The starting design is an antibody Fv modelled against a bacterial ParB-like nuclease domain-containing protein, where it sits on a mostly helical patch.

Target: MLSEFQAKDIFRASTLPLLGISNIHVKRDIQKIQLGEKLSPLLLVRDSNNGKVIIADGYHRLCAITTVRLTLNS

Starting design: VH: QVQLVQSGAEVKKPGASVKVSCKASGYTFTNYLIHWVRQAPGQGLEWMGWINPGNGKTNFAQIFQGRVTLTRDTSISTAYMDLNRLKSDDTAVYYCARGNLDEDNFRPFVMDVWGAGTTVTVSS VL: DIQMTQSPSSLSASVGDRVTITCQASQDIIDLLNWYQQQPGKAPKLLIYDASNLETGVPSRFSGSGSGTDFTFTISSLQPEDIGTYYCQQFFSLMTFGGGTKLEIK

Backbone model:
């Protein structure tokens, strides 16, 4: 089941870093957002044994969305 | 050979509208964004907006919202820029430029080929 | 909008000199910045894309570096045909050009 979360909460729960300019997929997804393209939803999997959330799909899209939101809010 | 050929110079009065054309050749028109950039005499470059010729989507710089309309005719590989309610400070050279939308060389916001420019003079 | 501050606004240099131009973004734009050259009476020409990548057919004396907010454009050995105005352009959010650097030959 997909749940909607705030980007900051997903990064915290997954312990994954915000990927930057070294990732071609993140940069590409930023530009697709600028073109008005819809990105696929995230797929999250609960890792109950470690108290974490695993991003099964959409990690680069989350990085792109988060990067764009931080820019717009600053 | 890839080129963007723009329409000729225009002289307009304040309050009028102008429509500048940009005809693409030597490449697949719908595989590239078309950007519009202007340059007032002695001034720098100012981005106005882009159009995606494949789907007709547009985006504009905030200062041009409501005054500029971008369109295209894919049957003749031509993009158009309409600017209305002209003022004397709209006097400028207007350029079109393309940005690549192909997945294997995706650079939509890198303006790799430019037209020669269209001079629009708005006399006061 | 993201503002681009380009320095210097003009400079004069001799053939063979190393020329350095800078752009500073009002916020982090990663490496989403291009450099263009505009020779007198001509349309702009792309030189550098994504901060550091040389466009095909552009001489290797041109280079770019930087990420985040601070970007540098360099001509390693100035040639007579390099006269013109140089612009940076961010594409992180919409498009914004720097104010330009007019380069003259002494």

Every structure here is predicted, and every outcome comes from comparing computed interfaces rather than from measurement. Binder residues are labelled heavy or light and numbered sequentially along each chain; all others are the target's.

Heavy Leu33, Trp50, Leu101, Phe106, Pro108 and Phe109 gather around target Leu35. Light Asp31 and Asp50 form salt bridges with target Lys27, as heavy Glu103 does with target Arg28 and Lys32. The backbones of light Phe91 and Phe92 hydrogen-bond to target Gln34.

## Step 1: heavy 33 and 109

Q: What happens on changing heavy Leu33 to Lys and heavy Phe109 to Met?

A: The variant scores below the start, which remains the working design. Both original side chains lie against target Leu35, and the new ones cannot be placed reliably. A charge beside that leucine may be costly, as may losing the ring.

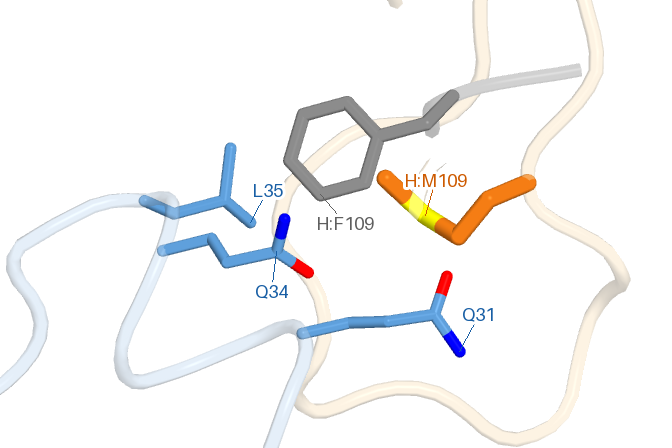
Heavy Phe109 to Met is laid onto the earlier pose, with the old side chain gray, the new one orange, and target Gln31, Gln34 and Leu35 blue. The close-ups each come from a single predicted structure, whose polar contacts are dashed; some don't hold up in repeat predictions, and the text doesn't count them.

## Step 2: heavy 106, light 30 and 93

Q: How about heavy Phe106 to Leu, light Ile30 to Leu and light Ser93 to Arg?

A: Predicted affinity increases, and all three are kept. Light Leu30 retains the packing on target Ile21 and adds Thr71. Heavy Leu106 only grazes the helix its predecessor leaned on, and light Arg93 finds no steady partner. The added packing may help, but no replacement can be credited alone.

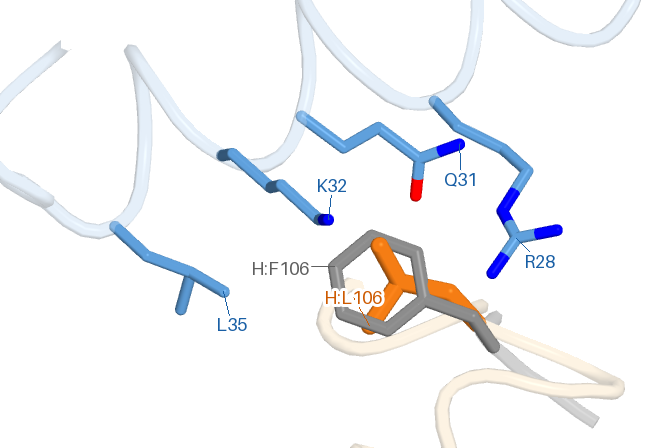
Heavy Phe106 to Leu is shown with target Arg28, Gln31, Lys32 and Leu35.

## Step 3: heavy 106 and light 92

Q: What follows from heavy Leu106 to Ile with light Phe92 to Tyr?

A: The pair scores far below the working design. Light Phe92 rests against target Thr71 and Leu72, where an added hydroxyl might fit poorly, while isoleucine's branching could disturb CDR-H3. With no dependable pose, both ideas are guesses.

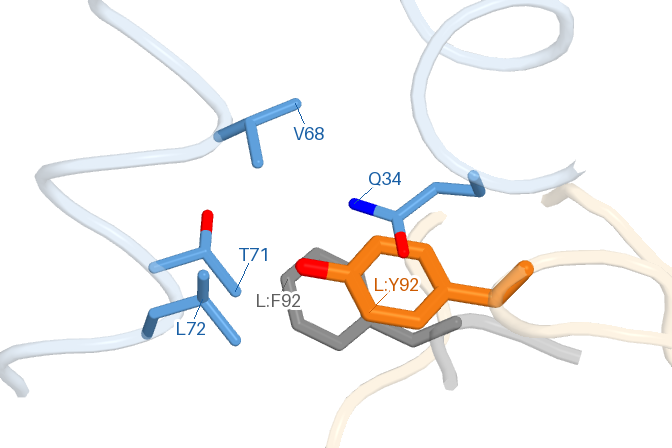
Light Phe92 to Tyr appears beside target Gln34, Val68, Thr71 and Leu72.

## Step 4: light 50

Q: What does light Asp50 to Arg do in CDR-L2?

A: Predicted affinity decreases sharply. The aspartate forms a salt bridge with target Lys27, and the variant has no trustworthy pose. Reversing the charge probably turns attraction into repulsion.

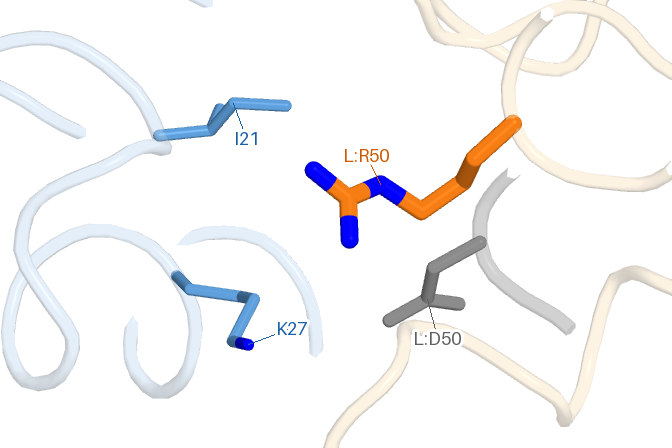
Light Asp50 to Arg is drawn with target Ile21 and Lys27.

## Step 5: heavy 57, light 31 and 92

Q: Where do heavy Lys57 to Phe, light Asp31 to Asn and light Phe92 to His lead?

A: They underperform in silico, and the pose is uncertain. Phenylalanine cannot supply the side-chain hydrogen bond to target Gly36's backbone, asparagine cannot keep the salt bridge to Lys27, and histidine offers Thr71 and Leu72 a more polar ring. Any of these could contribute.

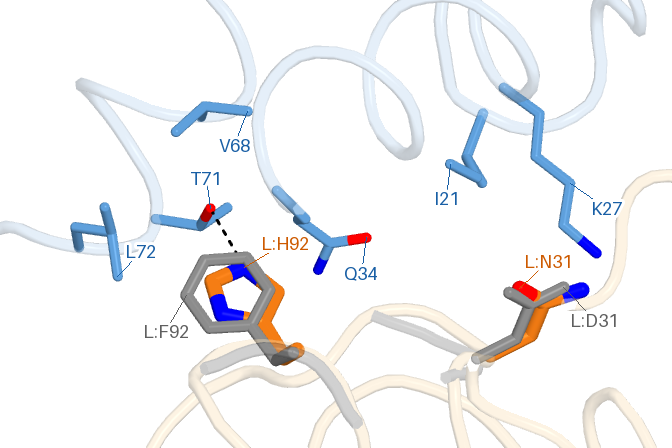
Light Phe92 to His and Asp31 to Asn appear with target Ile21, Lys27, Gln34, Val68, Thr71 and Leu72.

## Step 6: heavy 33, 108 and 109

Q: What comes of heavy Leu33 to Val, Pro108 to Arg and Phe109 to Ile?

A: This variant scores far below the working design. All three original residues press on target Leu35. Shrinking two and charging the third plausibly dismantles that hydrophobic cluster, though no reliable pose confirms it.

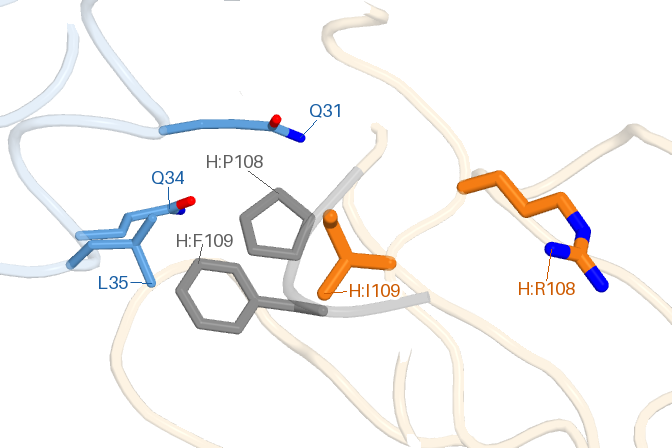
Heavy Phe109 to Ile and Pro108 to Arg are shown near target Gln31, Gln34 and Leu35.

## Step 7: heavy 109 and light 30

Q: How do heavy Phe109 to His and light Leu30 to Thr fare?

A: They underperform badly in silico. Heavy Phe109 covers target Gln34 and Leu35, while light Leu30 meets target Ile21 and Thr71. The new arrangement is unresolved, but more polar side chains likely suit these packing roles less well.

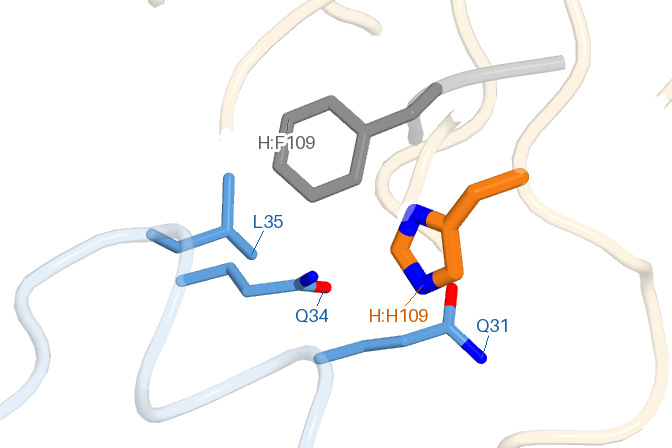
Heavy Phe109 to His is overlaid on the earlier pose beside target Gln31, Gln34 and Leu35.

## Step 8: heavy 100 and 104

Q: What is the effect of heavy Asn100 to Ala and Asp104 to Glu, both in CDR-H3?

A: The pair outperforms the working design in silico and is carried forward. Neither new residue holds a target contact, and of the old ones only heavy Asp104 brushes target Arg28. Elsewhere, heavy Lys57 trades its hydrogen bond to target Gly36 for packing. The contacts do not explain the gain.

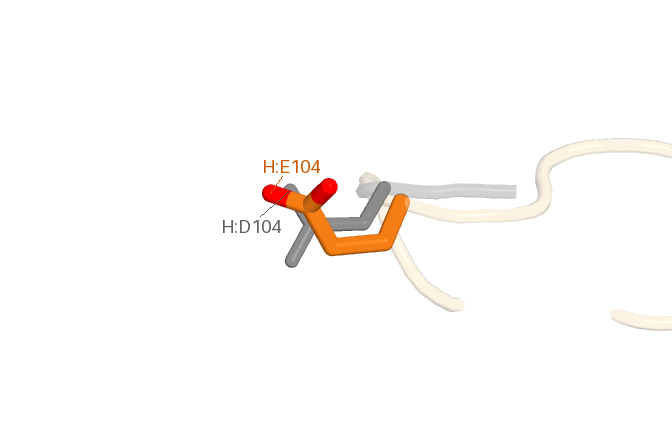
Heavy Asp104 to Glu is shown with no target residue near enough to draw.

## Step 9: heavy 50, light 27 and 28

Q: What about heavy Trp50 to Tyr, light Gln27 to Ser and light Asp28 to Leu?

A: Predicted affinity is about the same, so the working design stays. Packing fades to a glancing touch between heavy 50 and target Leu35, and between light 28 and target Thr71, while light 27 loses its faint contacts. These positions appear to allow some latitude.

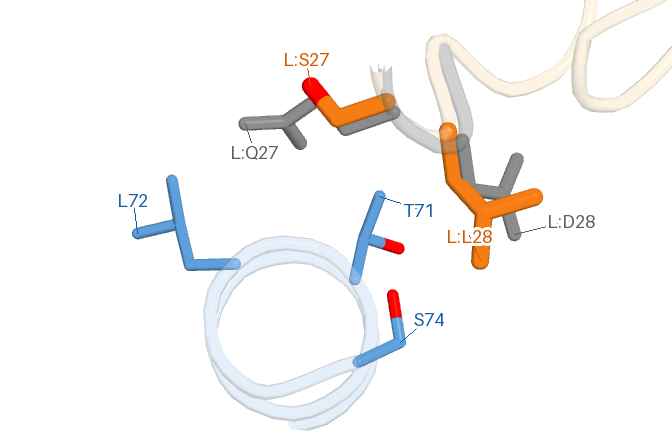
Light Asp28 to Leu and Gln27 to Ser appear with target Thr71, Leu72 and Ser74.

## Step 10: heavy 33, 104 and 107

Q: How does the design respond to heavy Leu33 to Val, Glu104 to Leu and Arg107 to Leu?

A: There is a large decrease in predicted affinity, with no settled pose. Of the original residues, only heavy Leu33 packs against the target, at Leu35. Valine may be too short there, although exchanging two CDR-H3 charges for leucines could also upset that loop.

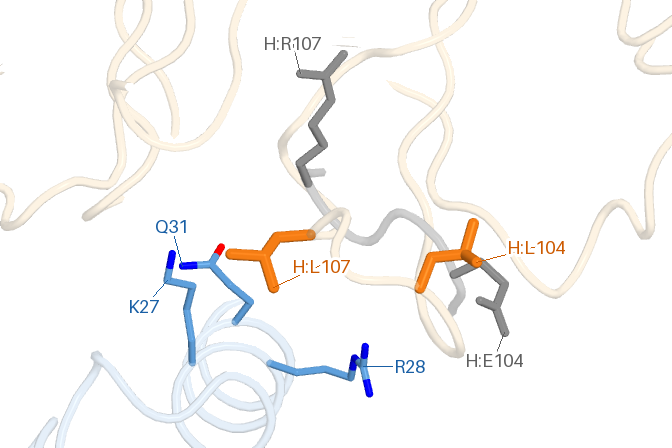
Heavy Arg107 to Leu and Glu104 to Leu are drawn with target Lys27, Arg28 and Gln31.

## Step 11: light 92

Q: What does light Phe92 to Gly do in CDR-L3?

A: It scores above the working design and is adopted. The ring's packing on target Thr71 and Leu72 disappears, but the backbone hydrogen bond to Gln34 survives. Light Gln27 now hydrogen-bonds to the backbones of target Thr71 and Leu72, and heavy Lys57 regains its bond to target Gly36. Removing the side chain may let this stretch of target settle against the light chain.

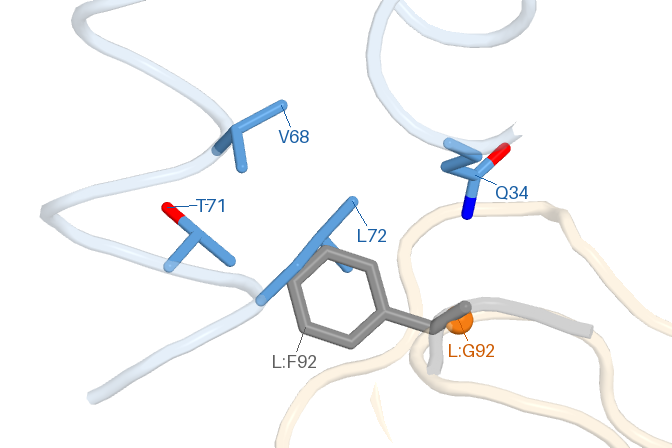
Light Phe92 to Gly is shown with target Gln34, Val68, Thr71 and Leu72.

## Step 12: light 93

Q: And next door, light Arg93 to Ile?

A: Predicted affinity decreases. Arginine hydrogen-bonds to the backbone of target Leu72, whereas isoleucine can only pack against that residue. A hydrogen-bond donor seems worth more here than nonpolar surface.

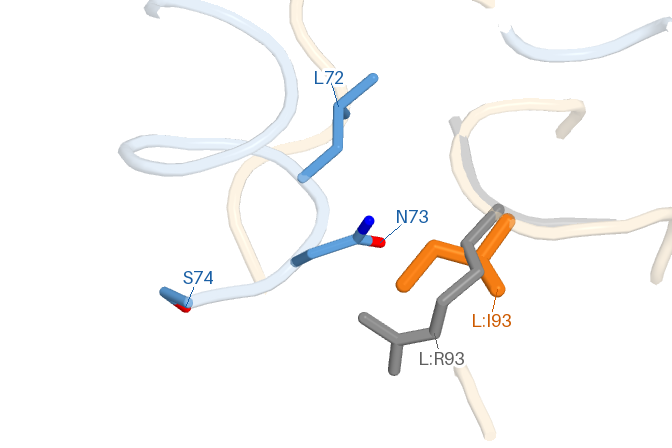
Light Arg93 to Ile appears beside target Leu72, Asn73 and Ser74.

## Step 13: heavy 103, light 92 and 93

Q: What results from heavy Glu103 to Asp, light Gly92 to Phe and light Arg93 to Leu?

A: The combination underperforms in silico. Heavy Asp103 gains salt bridges with target Arg28 and Lys32, and the restored ring again meets Thr71 and Leu72. However, light 27 and 93 lose their hydrogen bonds to the target backbone, which may outweigh those gains.

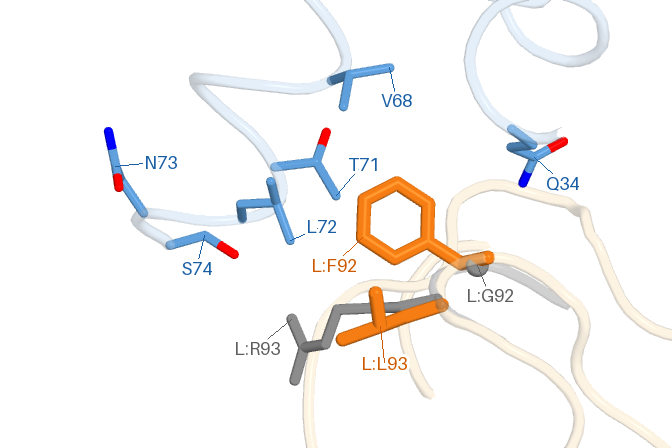
Light Gly92 to Phe and Arg93 to Leu are shown with target Gln34, Val68, Thr71, Leu72, Asn73 and Ser74.

## Step 14: light 28

Q: How does light Asp28 to Asn fare in CDR-L1?

A: It scores about level with the working design and is not kept. Both side chains rest on target Thr71, suggesting that this contact does not need the charge.

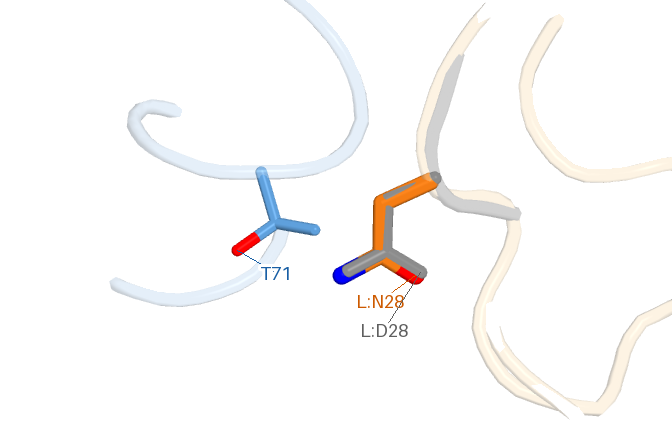
Light Asp28 to Asn is drawn with target Thr71.

## Step 15: light 92

Q: What happens with light Gly92 to Ser?

A: Serine scores below glycine. The backbone bond to target Gln34 persists, but others go: heavy Leu106 to target Gln31, light Gln27 to target Thr71, and light Arg93 to target Leu72. Even a small side chain apparently shifts the fit, perhaps through crowding or reduced backbone freedom.

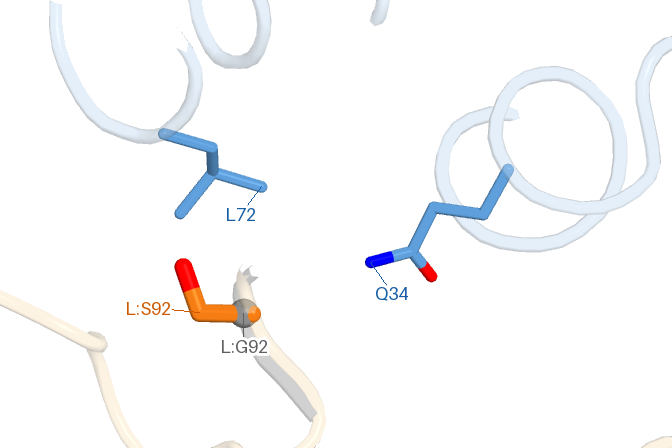
Light Gly92 to Ser appears with target Gln34 and Leu72.

## Step 16: light 27

Q: What follows from light Gln27 to Thr in CDR-L1?

A: Predicted affinity hardly moves, and glutamine stays. The shorter threonine gives up the hydrogen bonds to target Thr71 and Leu72, merely skimming Thr71 and Ser74. Those bonds alone are therefore unlikely to explain the advantage of light Gly92.

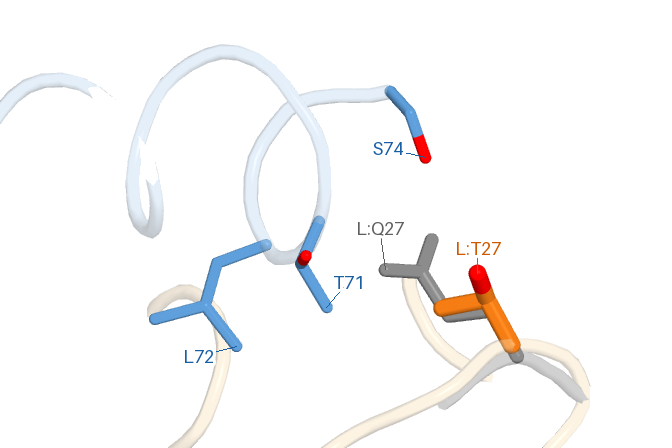
Light Gln27 to Thr is shown beside target Thr71, Leu72 and Ser74.

## Step 17: heavy 107 and light 92

Q: What comes of heavy Arg107 to Lys with light Gly92 to Leu?

A: In silico, the pair underperforms the working design. Heavy 107 only brushes target Gln31 either way. Light Leu92 adds packing on target Thr71 and Leu72, but heavy Leu106 loses its hydrogen bond to target Gln31, and light Gln27 its bond to target Leu72. Bulk at light 92 is the likelier cause, though it is not isolated here.

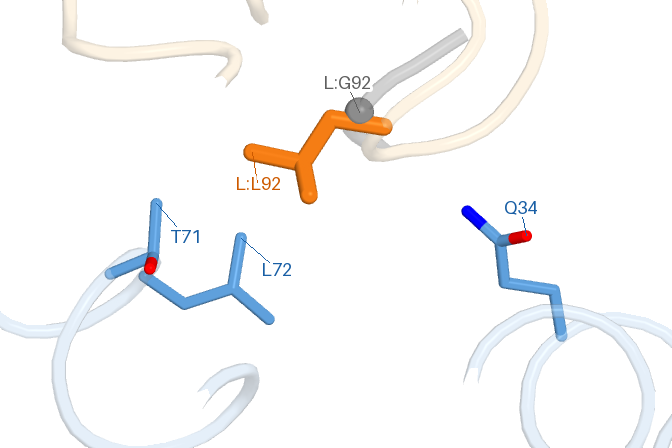
Light Gly92 to Leu is drawn with target Gln34, Thr71 and Leu72.

## Step 18: heavy 57 and 106, light 92

Q: How about heavy Lys57 to Arg, heavy Leu106 to Ser and light Gly92 to Asp?

A: Predicted affinity decreases steeply. The original residues hydrogen-bond to target Gly36, Gln31 and Gln34 respectively, and heavy Leu106 also leans on target Arg28. The variant cannot be placed with confidence, but losing that packing and putting a charged side chain at light 92 could both hurt.

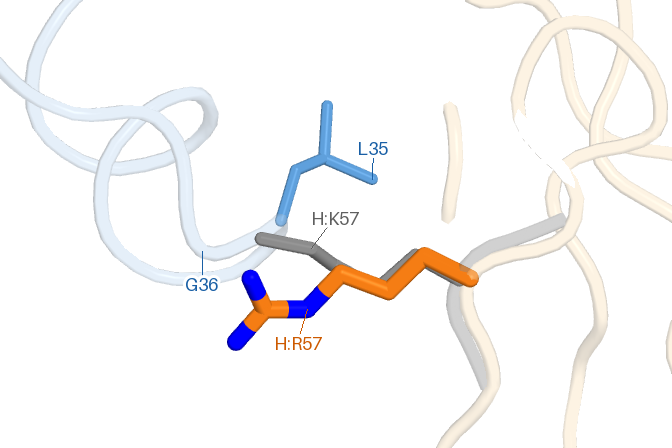
Heavy Lys57 to Arg is laid onto the earlier pose near target Leu35 and Gly36.

## What the predictions favor

The best design is the working design from step 11. It carries heavy Asn100 to Ala, Asp104 to Glu and Phe106 to Leu, with light Ile30 to Leu, Phe92 to Gly and Ser93 to Arg. It scores far above the start, and its interface is predicted with moderate confidence.

Final design: VH: QVQLVQSGAEVKKPGASVKVSCKASGYTFTNYLIHWVRQAPGQGLEWMGWINPGNGKTNFAQIFQGRVTLTRDTSISTAYMDLNRLKSDDTAVYYCARGALDEENLRPFVMDVWGAGTTVTVSS VL: DIQMTQSPSSLSASVGDRVTITCQASQDILDLLNWYQQQPGKAPKLLIYDASNLETGVPSRFSGSGSGTDFTFTISSLQPEDIGTYYCQQFGRLMTFGGGTKLEIK

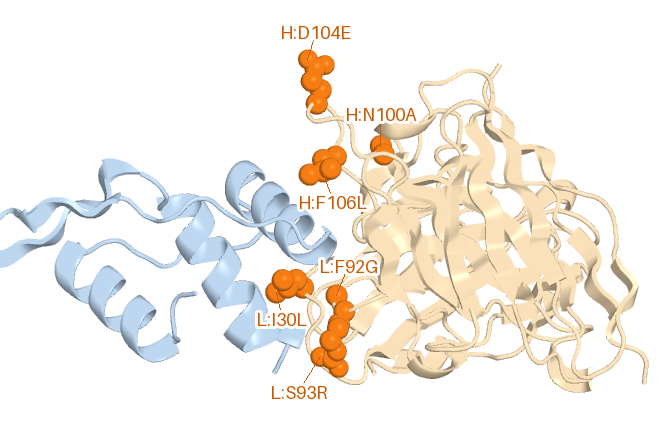
The final complex shows the target in pale blue and the binder in pale orange, with side chains that differ from the start as orange spheres.

The predictions favor a hydrophobic cradle for target Leu35, built from heavy Leu33, Trp50, Leu101, Pro108 and Phe109. Tyrosine appears tolerable at heavy 50, but every combination altering heavy 33, 108 or 109 scores lower. Further packing comes from heavy Leu106 against target Arg28, and from light Leu30 and Leu32 against target Ile21 and Leu72.

Opposite target Lys27, they favor acidic side chains, most clearly at light 50 and probably at light 31. In CDR-L3 they favor backbone hydrogen bonds from light 91 and 92 to target Gln34, with glycine at light 92 and a long donor such as arginine at light 93 reaching the backbone of target Leu72. Light 27 and 28 are more forgiving.

They argue against a positive charge at light 50, smaller or more polar residues at heavy 33 and 109, and a hydrophobic substitute for light Arg93. They also argue against filling the space at light 92, where a side chain can add contacts and still lower predicted affinity.